Substitutions in a nanobody modelled against the ubiquitin-like protein YukD

A lysine projects from a helix of YukD, a ubiquitin-like protein from Bacillales, and the starting nanobody met it with a pair of glutamates. Beside that helix lay an exposed strand edge, which the nanobody's CDR3 followed. All structures and binding outcomes here were predicted, and none was checked by experiment.

Target sequence: MYIEVTVDLSHYDAEEFDLRLSDFHSIKKMIDIAWQARSISERQREGHWVRVVNKQTAFPGYLTLAECGITTGDRLEIL

Starting nanobody: EVQLVESGGGLVQPGGSLRLSCTASGMSFRVIEIGWYRQAPGNQRELAATIFGGSSITYADSVKGRFTISRDKNTVYLQMNSLKPEDTAVYYCHLEELSSPYDIENYWGQGTQVTVSS

Predicted starting complex, target first:
């Protein structure tokens, strides 16, 4: 299922953006997309964790967006 | 509209080799990933091998050292060596386009059956 999320890159000094993608993707894949979209040169942190800001929950990169219940309107802070 | 044309599947004995190919056409935006996923009966579709961002290659642990992904422009190949019965699956070509503003669209081929049986 396609979802639309806000990707918060403040820990990497990059501008946030809205991203539409399939929820079958892993969190790690979503982070990789963010790196490409913003040309981030800094290394991703171990575990590839994301905080779902509006739900106060964090998930590691190996889980899919669907497994985490991440859906349209969620704000994802890349840690 | 993106079209993916796969070929190269078939029946092979354990220890054998197959080479899959997929030719992509109809792209309107940047191709951010191209590669292969597979689905065995009763299982979910899983990554087998992908090229992300033009040069970043990822393999499933179960195929490392046996499978090699390569790309020539809009054609992607999967060289599958030392095939095992566990590799039996439908193999799907997969492509992702990144459009503006940041929208990821996934495209799938029709799938090609690979059967490894003695």
């Amino acid at each position: 299922m396609y979802i639309e999320v806000t990707v918060d890159l403040s820990h990497y000094d990059a501008e946030e953006f809205d991203l539409r993608l399939s929820d079958f993707h892993s969190i790690k894949k979503m982070i990789d997309i963010a790196w490409q979209a913003r040309s981030i040169s800094e290394r991703q942190r171990e575990g590839h964790w994301v905080r779902v800001v509006n739900k106060q929950t964090a998930f590691p990169g190996y889980l899919t967006l669907a497994e985490c219940g991440i859906t349209t309107g969620d704000r994802l802070e890349i840690l | 509209e993106v079209q993916l044309v796969e070929s190269g599947g078939g029946l092979v004995q354990p220890g054998g080799s197959l080479r899959l190919s997929c030719t992509a056409s109809g792209m309107s935006f940047r191709v951010i990933e191209i590669g292969w996923y597979r689905q065995a009966p009763g299982n979910q579709r899983e990554l087998a091998a992908t090229i992300f961002g033009g040069s970043s290659i990822t393999y499933a642990d179960s195929v490392k050292g046996r499978f090699t992904i390569s790309r020539d422009k809009n054609t992607v190949y999967l060289q599958m060596n030392s095939l095992k019965p566990e590799d039996t699956a439908v193999y799907y070509c997969h492509l992702e386009e990144l459009s503006s503003p940041y929208d990821i669209e996934n495209y799938w081929g029709q799938g090609t059956q690979v059967t490894v049986s003695s």

Numbering is sequential along each chain and follows no antibody scheme. Every substitution was in the binder, and each mutant was built on and compared with the template, the best design up to that point.

Mutant 1. E96Y, in CDR3, made the nanobody far less likely to bind, by the model. The glutamate had formed a salt bridge with target K29 and a hydrogen bond with target H25. Tyrosine removed the charge and added a bulky ring, either of which could have hurt, but the mutant could not be placed reliably enough to tell.

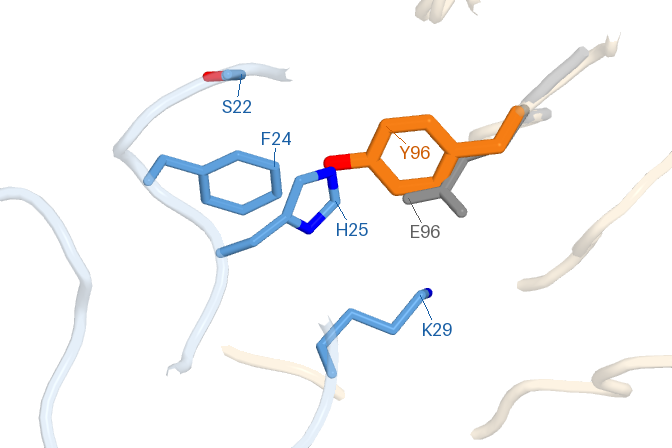
E96Y, laid onto the template's pose near target H25 and K29, with the old side chain gray, the new one orange and target residues blue. In every panel, a dashed line is a polar contact in that particular model; a bond that most other predictions lack is treated as absent in the text.

Mutant 2. E96I was expected to be a weaker binder. Isoleucine lost both polar bonds and only grazed target H25. Binder L98 gained contact with target A37 and CDR1 shifted its contacts along the helix, but this apparently did not make up for the missing carboxylate.

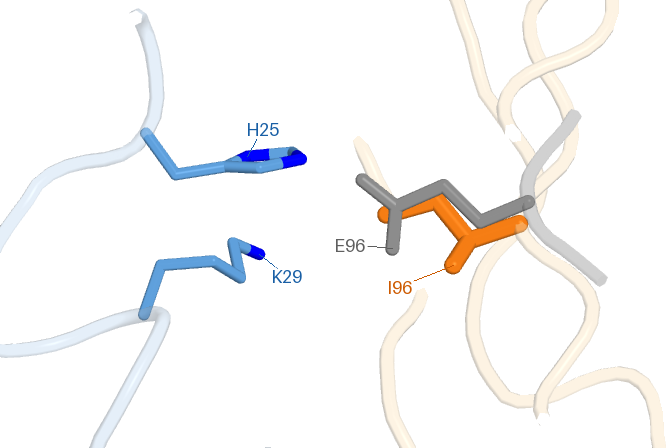
E96I beside target H25 and K29.

Mutant 3. E33D, in CDR1, left predicted binding about the same. The shorter aspartate still formed a salt bridge with target K29, suggesting some tolerance for the length of this acid. The template kept E33.

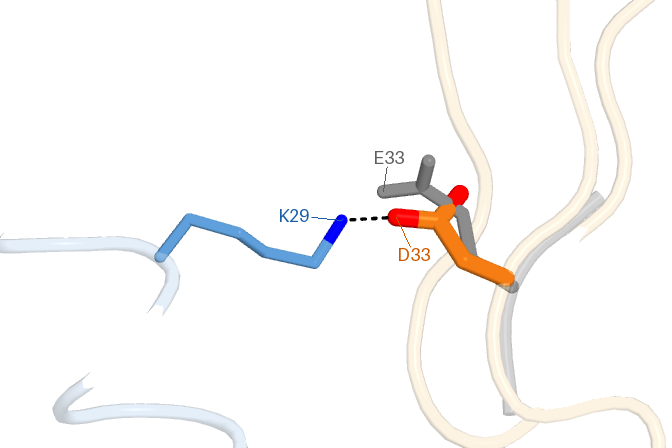
E33D beside target K29.

Mutant 4. I32L/Y102F/E105F was expected to bind more strongly and became the template. In CDR1, L32 reached target I33 as well as Q36. In CDR3, F102 gave up the tyrosine's hydrogen bond to target R38 and its contact with L19, but stayed against F17, A37 and R38 and kept the backbone hydrogen bond to R20. F105 merely brushed target Y2, whereas the glutamate had hydrogen-bonded to it and paired with R20. Binder L98 and I104 also gained contacts with target A37 and L19, respectively. Nonpolar packing may have outweighed the lost polar bonds, though no single substitution could be credited.

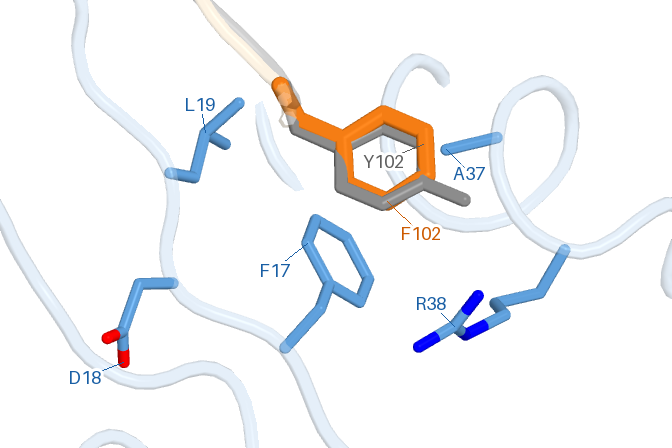
Y102F among target F17, L19, A37 and R38.

Mutant 5. With L32P/F52Y/F102Y, binding became far less likely, by the model. No dependable complex emerged. L32 and the CDR2 residue F52 had both rested on the target helix, with F52 spanning K29, D32, I33 and Q36. Since tyrosine at 102 had been accommodated in the starting design, suspicion fell more on the backbone-restricting proline or the new hydroxyl at 52.

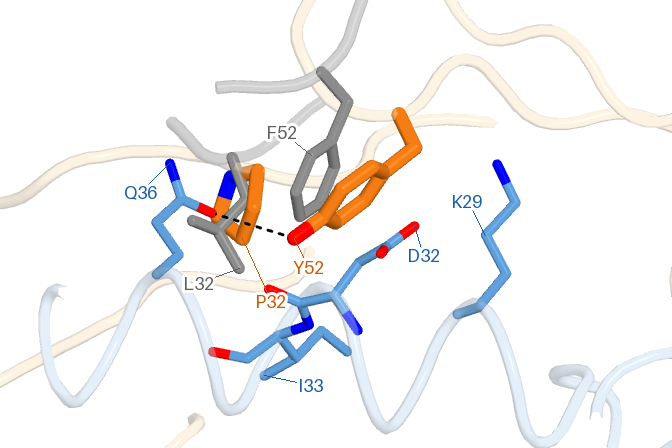
F52Y and L32P beside target K29, D32, I33 and Q36.

Mutant 6. R30Y/E96D/D103I was expected to be a much weaker binder. Its position on the target was too uncertain to assign contacts. In the template, R30 in CDR1 had hydrogen-bonded to the backbone of target Q36, E96 had engaged H25 and K29, and D103 in CDR3 had formed a salt bridge with R20. Polar anchors across the site were altered at once, so the cost of shortening E96 remained unknown.

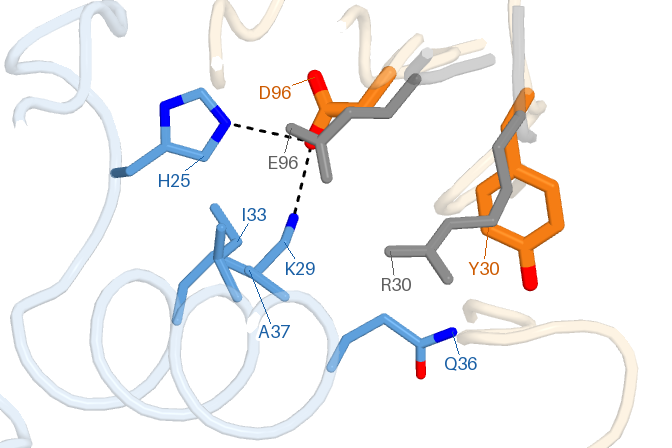
E96D and R30Y near target H25, K29 and Q36.

Mutant 7. E96Q lowered the likelihood of binding, by the model. Glutamine, similar in size but neutral, replaced the salt bridge to target K29 with a hydrogen bond and lost the bond to H25. Framework W108 also left target F24. Together with the tyrosine and isoleucine results, this pointed to a need for negative charge at 96.

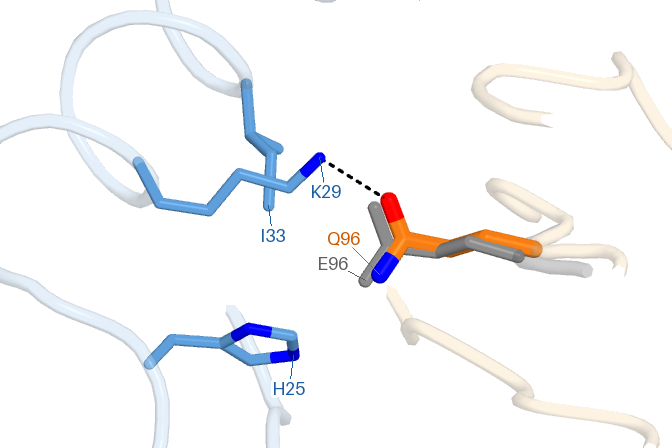
E96Q beside target H25 and K29.

Mutant 8. I104V, in CDR3, gave what was expected to be a stronger binder, and it was carried forward. Valine kept the backbone hydrogen bonds to target Y2 and R20 and still nestled against L21 and I33. It lost contact with target L19, and binder W108 lost F24. A smaller branched side chain may have sat more easily between strand and helix, but the contacts did not explain the gain.

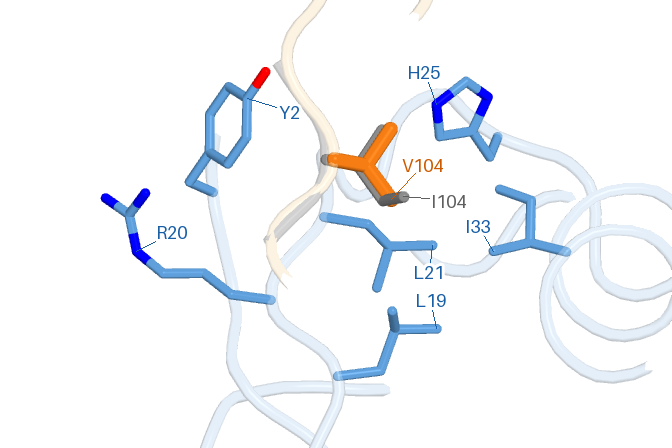
I104V among target L19, R20, L21 and I33.

Mutant 9. R30K/L32W/F105L was far less likely to bind, by the model, and yielded no trustworthy placement. F105 had hardly engaged the target, whereas R30 had bonded to the backbone of target Q36 and L32 had lain against I33 and Q36. Crowding of the helix by the large tryptophan was plausible but was not isolated.

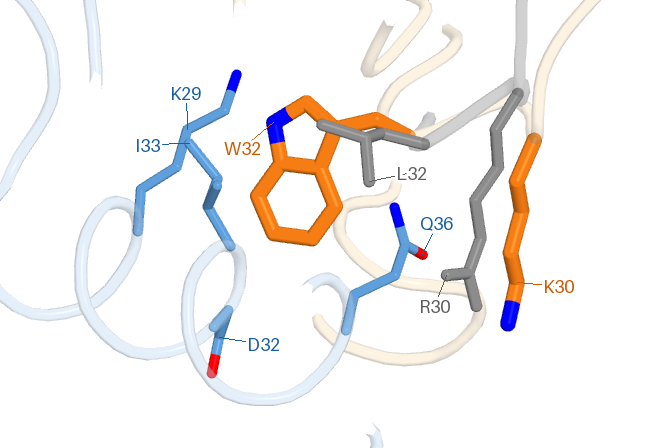
L32W and R30K near target I33 and Q36.

Mutant 10. G53N/F102W/D103S was expected to bind about as well as the template, which was retained. In CDR2, N53 made a hydrogen bond to target Q36, which glycine had only skimmed. W102 added target L19 to the ring's contacts with F17 and A37, while S103 nearly lost touch with R20. Elsewhere, binder R30 and V104 each lost a hydrogen bond, N106 gained one, and W108 returned to target F24. Gains and losses may have cancelled.

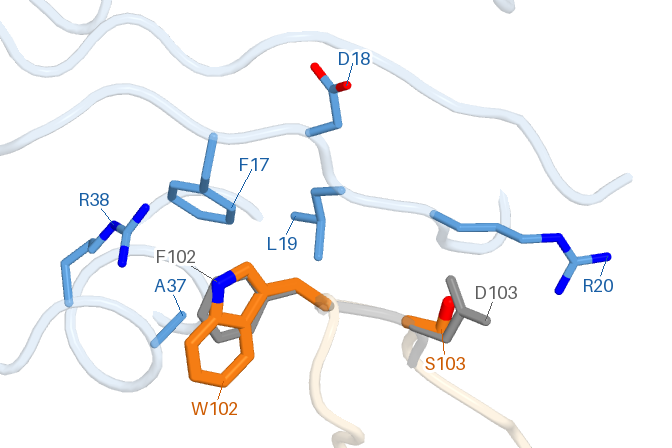
F102W and D103S near target F17, L19, R20 and A37.

Mutant 11. D103T made no real difference to the likelihood of binding, by the model. Threonine lay against target R20 as aspartate had, and binder N106 gained a hydrogen bond to target H25. The aspartate had formed no salt bridge in this template, consistent with its charge being dispensable. D103 stayed.

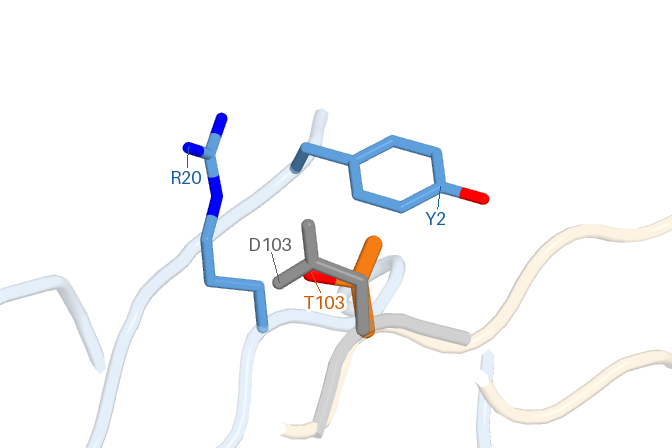
D103T near target Y2 and R20.

Mutant 12. For R30L/F102D/D103E, much weaker binding was expected. D102 and E103 both formed salt bridges with target R20, and E103 hydrogen-bonded to Y2. However, position 102 kept its backbone bond without covering target F17 and A37, and L30 lost the bond to the Q36 backbone. Added charge pairs apparently could not replace the aromatic packing, the CDR1 bond, or both.

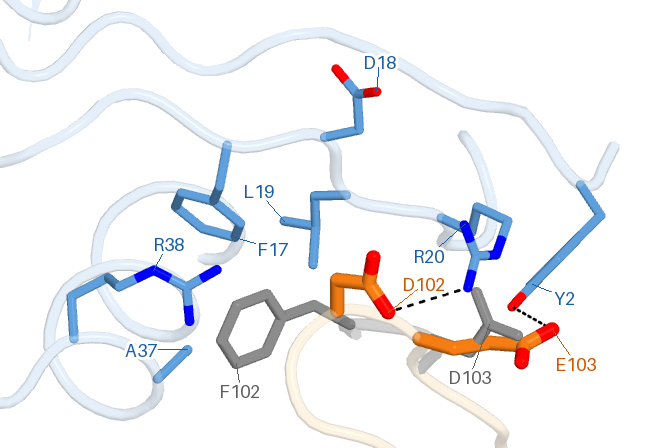
F102D and D103E near target F17, R20 and A37.

Mutant 13. E33I sharply reduced the chance of binding, by the model. Isoleucine still touched target K29 but could not pair with its charge, and binder E96 lost its salt bridge to that lysine too. Given that aspartate had been tolerated, an acid at 33 seemed to help hold the whole charged cluster together.

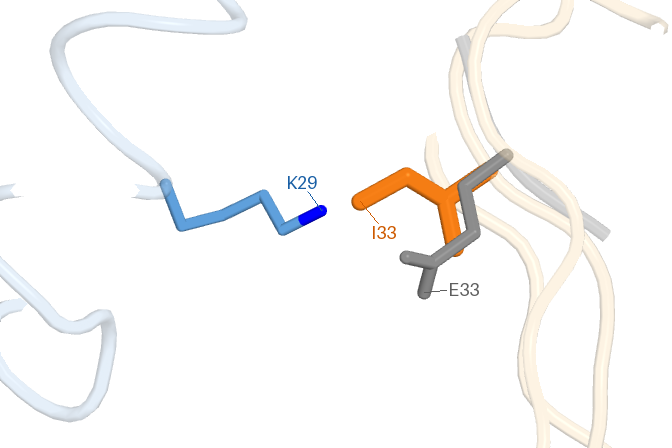
E33I beside target K29.

Mutant 14. N106Y, in CDR3, was expected to be a stronger binder and became the template. Asparagine had offered only a hydrogen bond to target Y2. Tyrosine instead lay against target Y2, S22 and H25 and hydrogen-bonded to H25 and the S22 backbone. This mix of ring packing and polar bonds probably outweighed the loss of binder E96's bond to target H25.

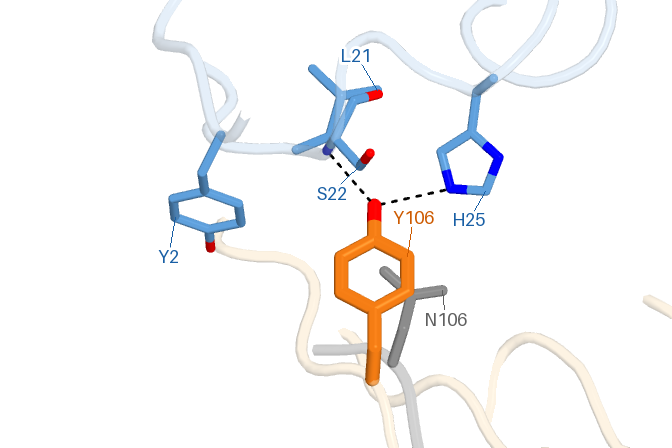
N106Y among target Y2, S22 and H25.

Mutant 15. R30Y/G53D/L98Y came out far less likely to bind, by the model. The binding arrangement could not be resolved. R30 and G53 had sat by target Q36, and L98 in CDR3 against I33 and A37. Larger side chains at all three may have crowded the helix, but their effects could not be separated.

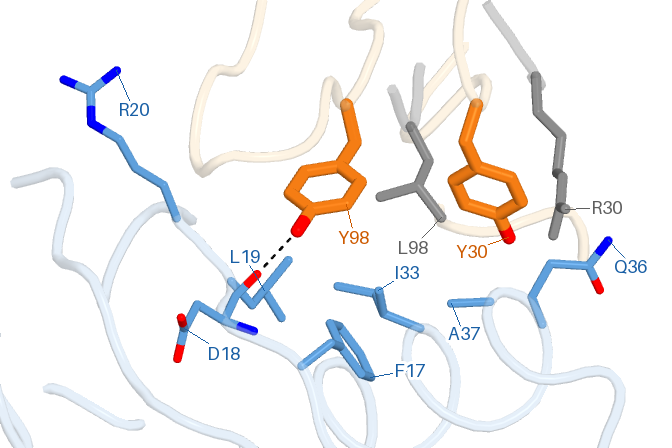
L98Y and R30Y near target I33, Q36 and A37.

Mutant 16. F52Y was expected to be a much weaker binder. The ring stayed against target K29, D32 and Q36 and gained hydrogen bonds to the backbone of D32 and I33, but no longer packed with I33. Burying a hydroxyl against a helix whose backbone was already bonded internally may have cost more than it returned. This substitution might also have sufficed to cause the loss in mutant 5.

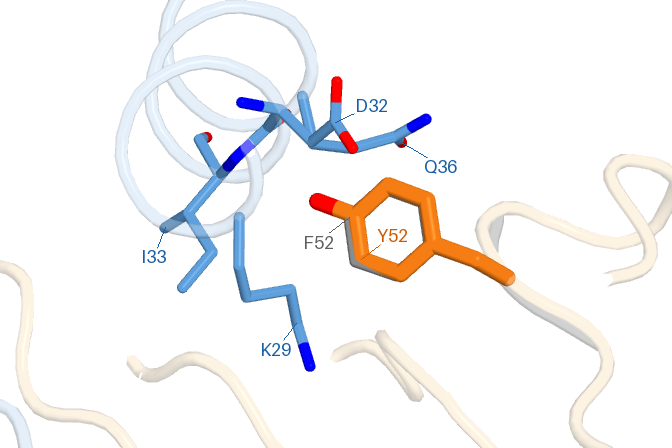
F52Y against target K29, D32, I33 and Q36.

The best design was mutant 14, carrying I32L/Y102F/I104V/E105F/N106Y. Its interface was predicted with confidence, and it was expected to be a far stronger binder than the starting nanobody.

Final nanobody: EVQLVESGGGLVQPGGSLRLSCTASGMSFRVLEIGWYRQAPGNQRELAATIFGGSSITYADSVKGRFTISRDKNTVYLQMNSLKPEDTAVYYCHLEELSSPFDVFYYWGQGTQVTVSS

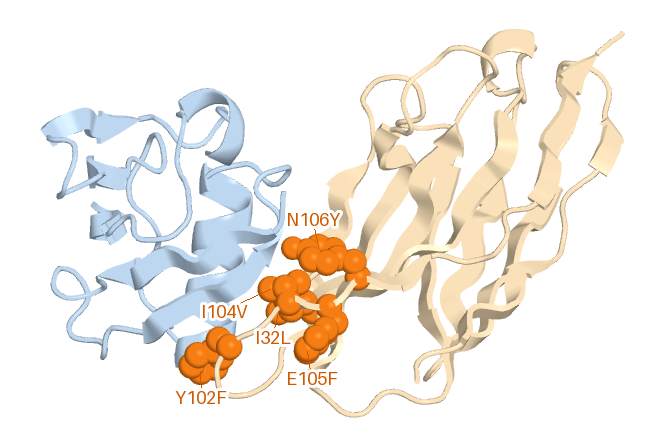
The final complex, with the target pale blue, the binder pale orange and side chains that differ from the start as orange spheres.

The predictions favored two acids facing target K29: glutamate at binder position 96, and glutamate or aspartate at 33. Around target I33, Q36 and A37, they favored nonpolar packing, with phenylalanine at 52 and, less directly tested, leucines at 32 and 98. Along the strand, the preferred CDR3 made backbone hydrogen bonds to target R20 from an aromatic residue at 102, which covered F17 and A37, and from valine at 104, which met L21 and I33. Tyrosine at 106 suited target Y2, S22 and H25, while 103 tolerated a small neutral residue.

The changes to avoid, by the model, were neutralizing either acid at target K29, adding a hydroxyl at binder position 52, and probably trading the ring at 102 for a charge. Every mutant that replaced binder R30 also fared far worse, though always with other substitutions, so keeping it was the cautious reading.